# Nanobody substitutions against a FliH/HrpE domain protein

The target is an Oscillospiraceae protein containing a flagellar assembly protein FliH/type III secretion system HrpE domain.

Target sequence: MPNIFKRFLQPNASDFVFPDVEELVEEEPADTAGEQEGEPEESAPEAEEKDTPSAVDFAQIQAEKILEDARRQAEDYLARRQMEAEQEAEQVRQQAQSEGYRQGYAEGLRQAGVEGQAELQKQREQQAEELQAFLEKATAAREELLRETRGELCELSLAIAEKVIHVSLNSSSEVVARMIQVATEKLKRREWVHIYVGGCAAKEVSAITPELMTALAGLSDHIKIIPLSDDEAGTCIIEMPDEIIDASASTQLKNIRDLIHEI

Starting nanobody (VHH) sequence: QVQLQESGGGLEQPGGSLRLSCATSGVSFSFNIMGWYRQAPGKQRELVATFRIDGTKDYADFVEGRFTISRDNAKNTVYLQMNGLRPEDTAVYYCHALLRGSLGAPSESYWGQGTQVTVSS

Computed backbone of the complex, before any changes:
Amino acid sequence: MPNIFKRFLQPNASDFVFPDVEELVEEEPADTAGEQEGEPEESAPEAEEKDTPSAVDFAQIQAEKILEDARRQAEDYLARRQMEAEQEAEQVRQQAQSEGYRQGYAEGLRQAGVEGQAELQKQREQQAEELQAFLEKATAAREELLRETRGELCELSLAIAEKVIHVSLNSSSEVVARMIQVATEKLKRREWVHIYVGGCAAKEVSAITPELMTALAGLSDHIKIIPLSDDEAGTCIIEMPDEIIDASASTQLKNIRDLIHEI
Amino acid sequence: QVQLQESGGGLEQPGGSLRLSCATSGVSFSFNIMGWYRQAPGKQRELVATFRIDGTKDYADFVEGRFTISRDNAKNTVYLQMNGLRPEDTAVYYCHALLRGSLGAPSESYWGQGTQVTVSS
């Protein structure tokens, strides 16, 4: 971030140099003692009997003294005015230099403030856009992760359920019998029914057959329970004259998986 | 897509033999029922022979040991060997597949186009 508060730092004092008043030195030289050599001698003696030439000589001396005094006063006046002009020119030069420095500093500070604010605004807008893009990506990644995690947990849960069901079906003929009863409880009466059961040895089927046939007497007068020794535990196929129903544990788990994925 | 294609029908003399074939696609033989039906002119379609779920074979009473159903799982083909043909066996013979459903989904029944078997008197 640019330091826009640098404007309140003290200015550089070395920049306060007043330039010399060289333009004020171009005054007229005070050394203009352009006294007239060959002074205008009184070459026209008064035709009037102006007293003797000596009177003329005295008058000329007095006139020259007056002119010399006037010249000196004029030179003193000009010197004084030149000194005053030089002093005034130096003051004007110093004031102009100070004002130019202050105006240049104030304008530079104002311009830096405008440019600094514009740059900050641009950076803020860029950072806001980058943040928004990041949040959008983060939200999408989270939703993808949640969807993937939900799918993985579902598959794990179904795999555990399947293994528990297979262990139960291998361990208890009563569980097999109940599976068959539940699978057939909503079926309509049929002329005959054949129930094929996987993963059971013939002796296990024989142990459940009398009880199961009694329980299923309402379904058909002709019920046959047939072991499928080559098939995994939980296989249950119900055959009727017009219909075959796969009531296997694996098929039921697949149906549950499909229902869960539809949500 | 399930498709059933019969072949092997034709004209034969009484006491002759024919072997019908049903080429299948889109069908597993596992836990499905495959069989043969026939329909004589003016009669309803009737079961001839079928494979049950456990692979046992079941025949109609009129077959009287003359026909044998078989299958080749590698070729996805079901056969009906017909021996001792009689004029009464004249019919269109159909291949049938009954595909298992599940709890909440019905079984599906598929038929071939049929092959004509004619036994002259």
């Amino acid at each position: 971030m640019p330091n826009i508060f640098k404007r309140f730092l003290q200015p550089n004092a070395s920049d306060f140099v007043f330039p010399d008043v060289e333009e004020l030195v171009e005054e007229e030289p005070a050394d203009t003692a352009g006294e007239q050599e060959g002074e205008p001698e009184e070459s026209a003696p008064e035709a009037e009997e102006k007293d003797t030439p000596s009177a003329v000589d005295f008058a000329q001396i007095q006139a020259e003294k007056i002119l010399e005094d006037a010249r000196r006063q004029a030179e003193d006046y000009l010197a004084r005015r030149q000194m005053e002009a030089e002093q005034e020119a130096e003051q004007v030069r110093q004031q102009a230099q100070s004002e130019g420095y202050r105006q240049g500093y104030a304008e530079g500070l104002r311009q830096a403030g405008v440019e600094g604010q514009a740059e900050l605004q641009k950076q803020r807008e860029q950072q806001a856009e980058e943040l928004q893009a990041f949040l959008e990506k983060a939200t999408a990644a989270r939703e993808e992760l949640l969807r993937e995690t939900r799918g993985e947990l579902c598959e794990l849960s179904l795999a555990i359920a399947e293994k528990v069901i297979h262990v139960s079906l291998n361990s208890s003929s009563e569980v097999v019998a109940r599976m068959i009863q539940v699978a057939t409880e909503k079926l309509k009466r049929r002329e005959w029914v054949h129930i094929y059961v996987g993963g059971c040895a013939a002796k296990e089927v024989s142990a459940i057959t009398p009880e199961l046939m009694t329980a299923l007497a309402g379904l058909s007068d002709h019920i046959k329970i047939i072991p499928l020794s080559d098939d995994e535990a939980g296989t249950c196929i119900i055959e009727m004259p017009d219909e075959i129903i796969d009531a296997s544990a694996s098929t039921q788990l697949k149906n549950i998986r499909d229902l869960i994925h539809e949500i | 897509q399930v498709q059933l294609q019969e072949s092997g029908g034709g004209l034969e003399q009484p006491g002759g033999s024919l072997r019908l074939s049903c080429a299948t696609s889109g069908v597993s033989f596992s836990f499905n029922i495959m069989g043969w039906y026939r329909q004589a002119p003016g009669k309803q379609r009737e079961l001839v022979a079928t494979f049950r779920i456990d692979g046992t074979k079941d025949y109609a009473d009129f077959v009287e040991g003359r026909f044998t159903i078989s299958r080749d799982n590698a070729k996805n083909t079901v056969y009906l060997q017909m021996n001792g043909l009689r004029p009464e066996d004249t019919a269109v013979y159909y291949c049938h597949a009954l595909l298992r459903g599940s709890l909440g989904a019905p079984s599906e029944s598929y038929w071939g186009q049929g092959t004509q078997v004619t036994v002259s008197s």

Numbering is sequential along each chain rather than by an antibody scheme; positions above 121 belong to the target. The site centers on target strands bearing hydrophobic Tyr196, Leu228, Ile237 and Ile244 and acidic Glu239, Glu243 and Asp246, with loops and helices alongside. The binder approaches with all three complementarity-determining regions (CDRs).

All structures and binding effects here are model predictions, and experiments might show otherwise. Each trial modifies, and is compared with, the best design so far, called the template.

## Trial 1: Position 52

The predicted effect of p.Arg52Leu, in CDR2, is negative. Arginine forms a salt bridge with target Glu239, whereas leucine packs on Trp192. Binder Ile53 gains a backbone hydrogen bond to Glu239 but leaves Ile237, and binder Phe31 leaves Thr235. Depriving Glu239 of its charged partner is a likely cost. The starting design remains the template.

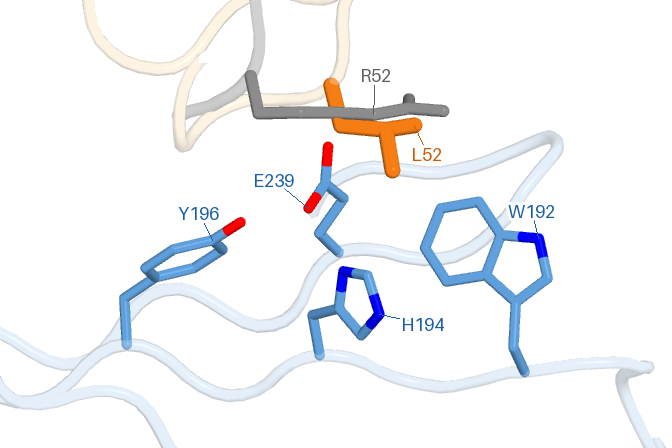
The p.Arg52Leu site, with the old side chain gray, the new one orange, and target Trp192, His194, Tyr196 and Glu239 blue. Only one of the repeated predictions is pictured each time, with dashes for its possible hydrogen bonds; the text counts only contacts that most of the models share.

## Trial 2: Position 107

In CDR3, p.Ser107Leu has a strongly negative predicted effect. Serine lies against target Glu243 and hydrogen-bonds to the Ile244 backbone; with leucine, the complex cannot be modelled confidently. Leucine has no hydroxyl and may be too bulky so close to the strand. Ser107 stays.

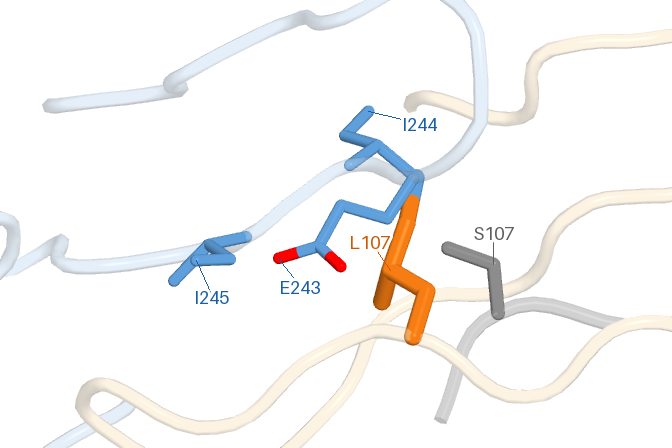
Substitution p.Ser107Leu beside target Glu243, Ile244 and Ile245.

## Trial 3: Position 33

For p.Ile33Arg, in CDR1, the predicted effect is positive. Isoleucine packs on target Glu239 and Ile244. Arginine gives up Ile244 but keeps Glu239, forms a salt bridge with it, and hydrogen-bonds to the backbone of Met240 and Pro241. Binder Arg52 loses its own bridge to Glu239.

The charge pair therefore changes hands, and the advantage plausibly comes from a guanidinium group that can engage both the acid and nearby backbone carbonyls. This variant becomes the template.

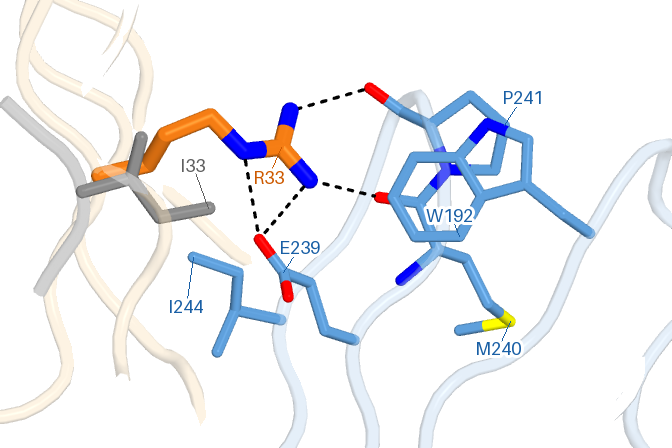
Substitution p.Ile33Arg with target Trp192, Glu239, Met240, Pro241 and Ile244.

## Trial 4: Position 103

The CDR3 substitution p.Leu103Ile is predicted to be neutral. Leucine rests on target Ala183 and Gln252; isoleucine keeps Gln252 and trades Ala183 for Ala247. Two similarly sized hydrophobes appear to serve equally well here. The template keeps leucine.

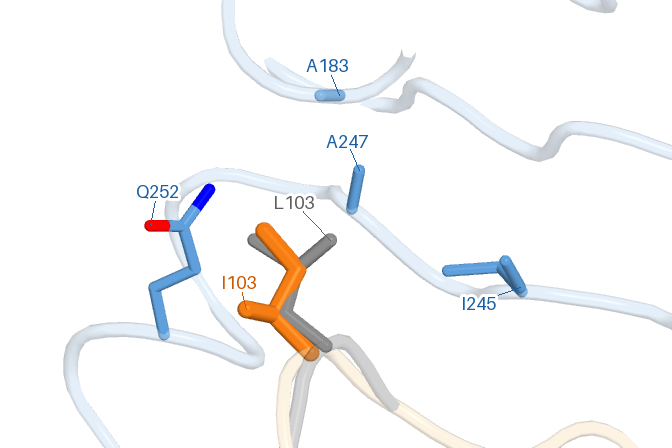
Substitution p.Leu103Ile near target Ala183, Ile245, Ala247 and Gln252.

## Trial 5: Positions 33, 54 and 107

Together, p.Arg33Ser, p.Asp54Trp and p.Ser107Thr have a large negative predicted effect. Ser33 only grazes target Ile244, forfeiting arginine's salt bridge and backbone bonds. Thr107 hydrogen-bonds to Glu243 instead of the Ile244 backbone.

In CDR2, Trp54 extends aspartate's contact with Tyr196 to Leu228 and Ile237, but binder Phe31 loses those same two partners, so the new packing may merely replace the old. The lost polar bonds probably matter, though no single substitution can be blamed. None is kept.

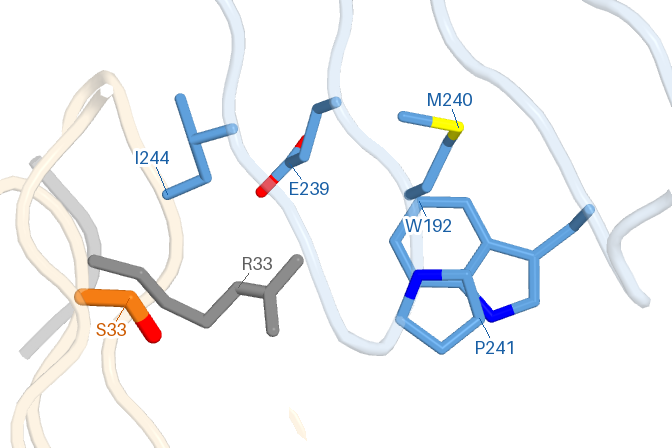
Substitution p.Arg33Ser with target Trp192, Glu239, Met240, Pro241 and Ile244.

## Trial 6: Position 100

With p.Arg100His, in CDR3, the predicted effect is negligible. Both side chains pack on target Ile244 and Asp246, but only arginine forms a salt bridge with Asp246. Binder Phe31 also slips off Leu228. This charge pair seems dispensable, at least while the packing around it survives. Arg100 remains in the template.

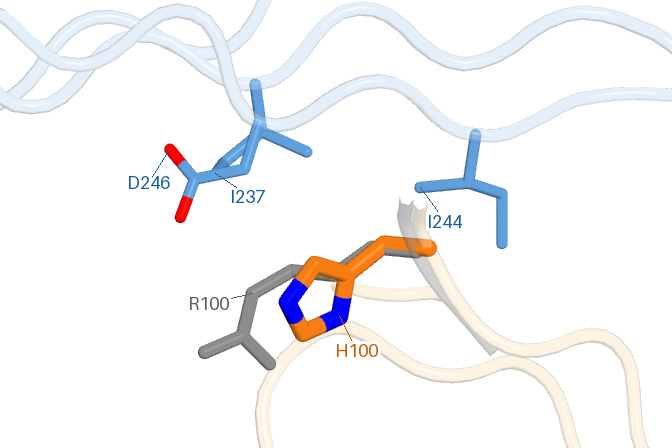
Substitution p.Arg100His beside target Ile237, Ile244 and Asp246.

## Trial 7: Positions 53, 54 and 102

Combining p.Ile53Thr, p.Asp54Tyr and p.Ser102Asn gives a negative predicted effect. Ile53 nestles among target Tyr196, Ile237, Glu239 and Ile244, while threonine makes just a backbone hydrogen bond to Glu239. Tyr54 keeps Tyr196, hydrogen-bonds to Asp231 and reaches Leu228 and Ile237, which binder Phe31 again loses. In CDR3, Asn102 is as loosely engaged as serine.

A polar residue may fill the largely hydrophobic patch under position 53 poorly, although this trial does not isolate that. The template is unchanged.

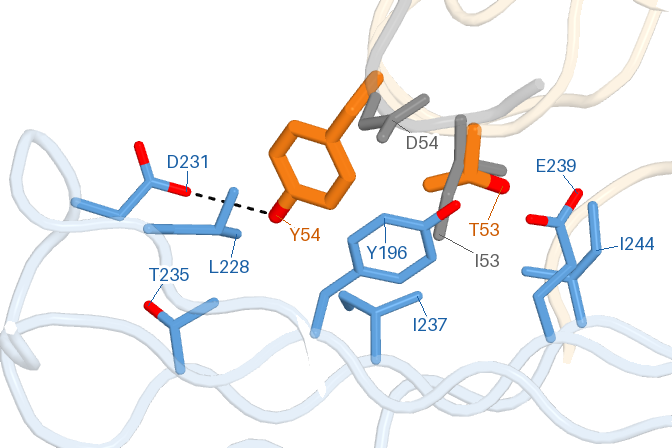
Substitutions p.Ile53Thr and p.Asp54Tyr with target residues including Tyr196, Leu228, Asp231, Ile237 and Ile244.

## Trial 8: Position 98

The predicted effect is negative for p.Leu98Tyr, in CDR3. Tyrosine preserves leucine's packing on target Glu243 and Ile244, and adds packing on Asp242 and a hydrogen bond to its backbone. However, binder Arg33 no longer packs on Glu239. The larger ring may disturb that arginine, but the contacts do not clearly explain the result. Leu98 stays.

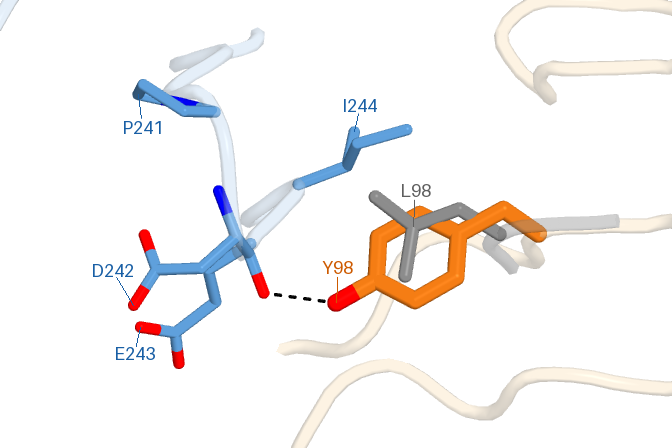
Substitution p.Leu98Tyr beside target Pro241, Asp242, Glu243 and Ile244.

## Trial 9: Positions 54, 98 and 107

The set p.Asp54Thr, p.Leu98Ile and p.Ser107Gly is predicted to have a sharply negative effect. Thr54 still packs on target Tyr196, and Ile98 adds Asp242 to leucine's partners. Gly107 loses the hydrogen bond to Ile244 and scarcely meets Glu243. Elsewhere, binder Phe31 leaves Leu228 and binder Leu103 leaves Gln252.

Glycine adds no bulk, so, read with trial 2, this suggests that serine's hydrogen bond matters as well as its size. The accompanying substitutions leave that uncertain. All three are discarded.

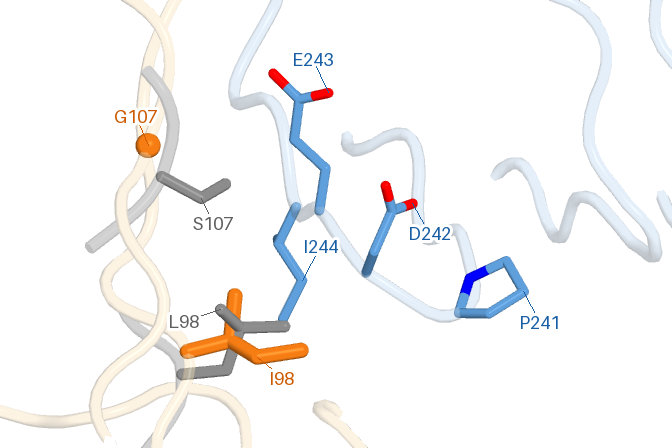
Substitutions p.Leu98Ile and p.Ser107Gly with target Pro241, Asp242, Glu243 and Ile244.

## Trial 10: Positions 33, 102 and 103

Applying p.Arg33Met, p.Ser102Thr and p.Leu103Gly produces a strongly negative predicted effect. No reliable placement emerges, so the new contacts are unknown. Methionine cannot reproduce arginine's salt bridge to target Glu239, and glycine has no side chain to rest on Ala183 and Gln252. Either loss could contribute, while Ser102 has little contact to lose. The template stands.

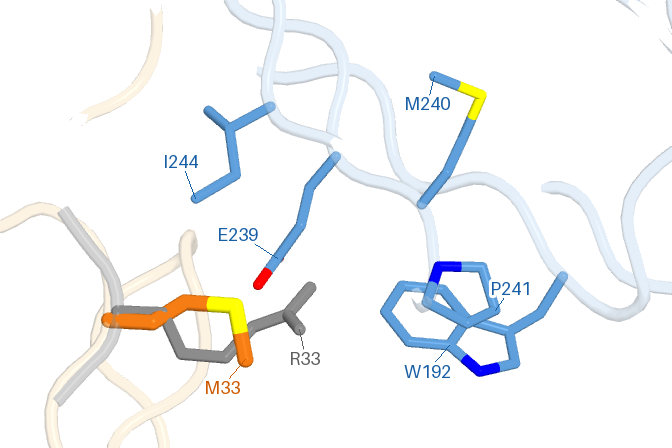
Substitution p.Arg33Met, laid onto the template's pose, with target Trp192, Glu239, Met240, Pro241 and Ile244.

## Trial 11: Positions 53, 54 and 101

For p.Ile53Asn, p.Asp54His and p.Gly101Trp, the predicted effect is markedly negative. The model finds no dependable binding arrangement. In the template, the backbone of CDR3 Gly101 hydrogen-bonds to the backbone of target Ile244 and Asp246, a close approach that tryptophan could obstruct. Asparagine also brings polarity to the hydrophobic patch, and histidine alters the contact with Tyr196. These effects cannot be separated, and none of the substitutions is retained.

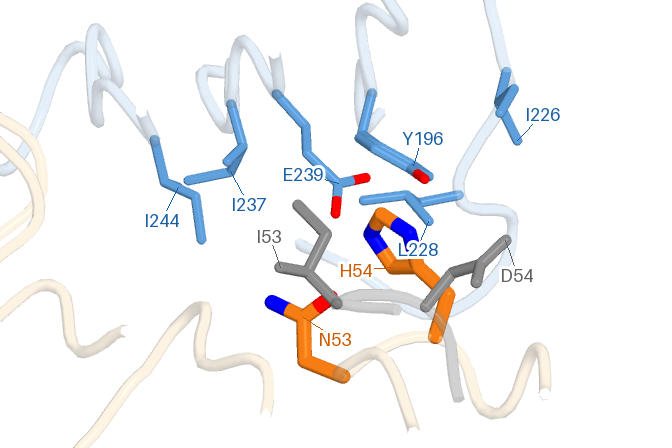
Substitutions p.Ile53Asn and p.Asp54His, laid onto the template's pose, near target Tyr196, Ile226, Leu228 and Ile237.

## Trial 12: Position 102

Substitution p.Ser102His has an essentially neutral predicted effect. Serine only brushes target Ile245, Asp246, Thr251 and Asn255, whereas histidine packs on Asn255 and hydrogen-bonds to it. Meanwhile, binder Leu103 loses Ala183 and Gln252, and binder Arg33 stops packing on Glu239. The gains and losses may cancel. Serine is retained.

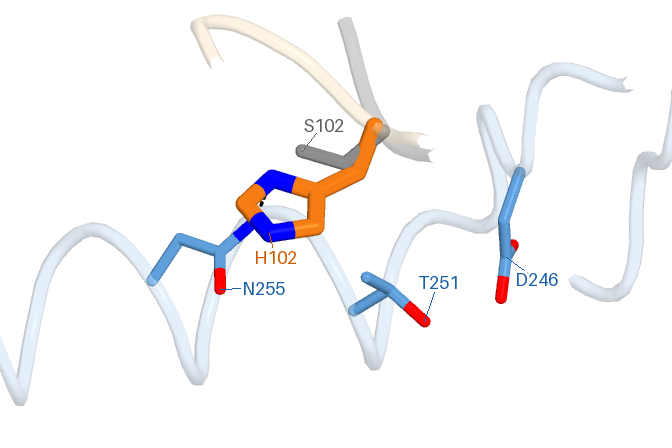
Substitution p.Ser102His near target Asp246, Thr251 and Asn255.

## Trial 13: Positions 53, 54 and 98

A large negative effect is predicted for p.Ile53Arg, p.Asp54Tyr and p.Leu98His. The variant cannot be positioned with confidence. Ile53 and Leu98 both pack on target Ile244, and replacing them with more polar residues plausibly undermines that shared contact. Tyr54 is compatible with a modelled complex in trial 7, but its share here is unknown. The template does not change.

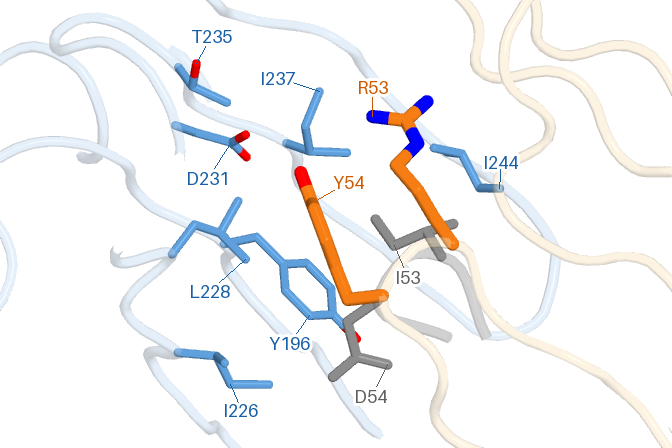
Substitutions p.Ile53Arg and p.Asp54Tyr, laid onto the template's pose, with target residues including Tyr196, Leu228, Ile237 and Ile244.

## Trial 14: Positions 31, 52 and 53

The joint predicted effect of p.Phe31Tyr, p.Arg52Leu and p.Ile53Val is positive. In CDR1, Tyr31 keeps phenylalanine's contact with target Ile237, exchanges Leu228 for Thr235, and hydrogen-bonds to Asp231. Leu52 packs on Glu239, which Arg52 hardly contacts in this template. Val53 retains all of isoleucine's partners and adds a backbone hydrogen bond to Glu239.

Unlike in trial 1, removing Arg52 costs no salt bridge, because Arg33 now supplies it. That may explain why leucine is acceptable here, though the gain belongs to the set as a whole. All three substitutions enter the template.

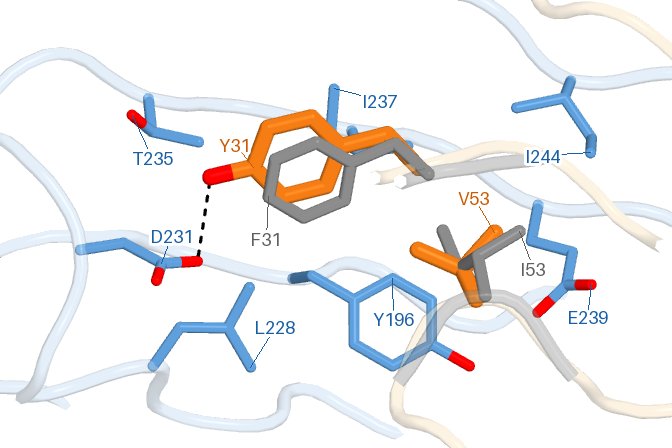
Substitutions p.Ile53Val and p.Phe31Tyr with target residues including Tyr196, Asp231, Thr235, Ile237 and Glu239.

## Trial 15: Positions 33, 101 and 107

With p.Arg33Ile, p.Gly101Met and p.Ser107Lys, the predicted effect is strongly negative. No trustworthy complex is obtained. Isoleucine removes the salt bridge to target Glu239, with no Arg52 left to restore it. Methionine and lysine put long side chains where Gly101 and Ser107 bond closely to the target backbone. Any of these could be responsible, and the template is kept.

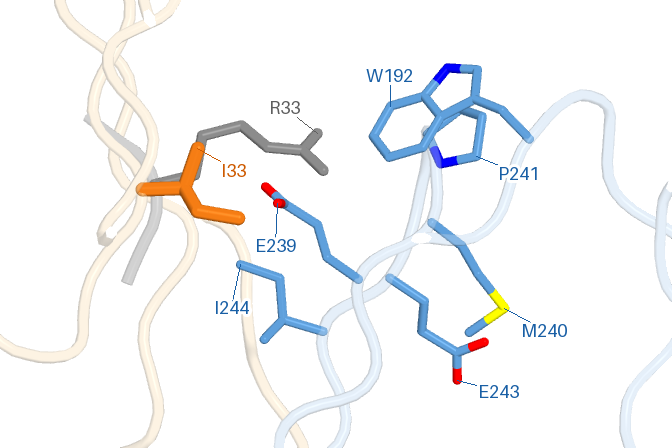
Substitution p.Arg33Ile, laid onto the template's pose, with target residues including Glu239, Met240, Pro241 and Ile244.

## The resulting design

The best design overall comes from trial 14 and carries p.Phe31Tyr, p.Ile33Arg, p.Arg52Leu and p.Ile53Val. It is predicted to bind better than the start, with moderate confidence in the modelled interface.

Final sequence: QVQLQESGGGLEQPGGSLRLSCATSGVSFSYNRMGWYRQAPGKQRELVATFLVDGTKDYADFVEGRFTISRDNAKNTVYLQMNGLRPEDTAVYYCHALLRGSLGAPSESYWGQGTQVTVSS

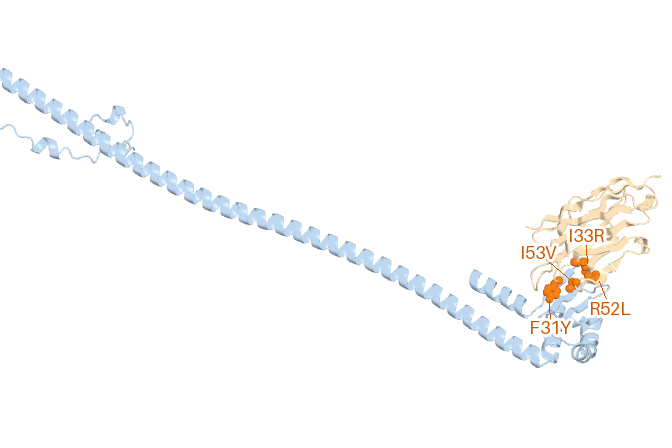
The whole final complex, with the target pale blue, the binder pale orange, and side chains that differ from the start as orange spheres.

## What this target wants from a binder

The predictions favor a positive partner for target Glu239, best supplied by binder Arg33, which also bonds to the Met240 and Pro241 backbone. With that in place, position 52 can be leucine. They also favor a branched hydrophobe at binder position 53, over target Tyr196, Ile237 and Ile244, and an aromatic residue at 31, where tyrosine reaches Asp231. Support for Tyr31, Leu52 and Val53 comes only from their combination.

In CDR3, the predictions favor Gly101 and Ser107 bonding to the target backbone, Leu98 on Ile244, and leucine or isoleucine at 103 against Gln252. Positions 100 and 102 each tolerate histidine.

The changes to avoid are leaving Glu239 without a charged partner, leucine at 107 and tyrosine at 98. On the weaker evidence of combined substitutions, the predictions also disfavor polar residues at 53, bulk at 101 and other replacements for Ser107. Aromatic residues at 54 appear only in poorer designs, and where a complex can be modelled they take over contacts that binder residue 31 already makes.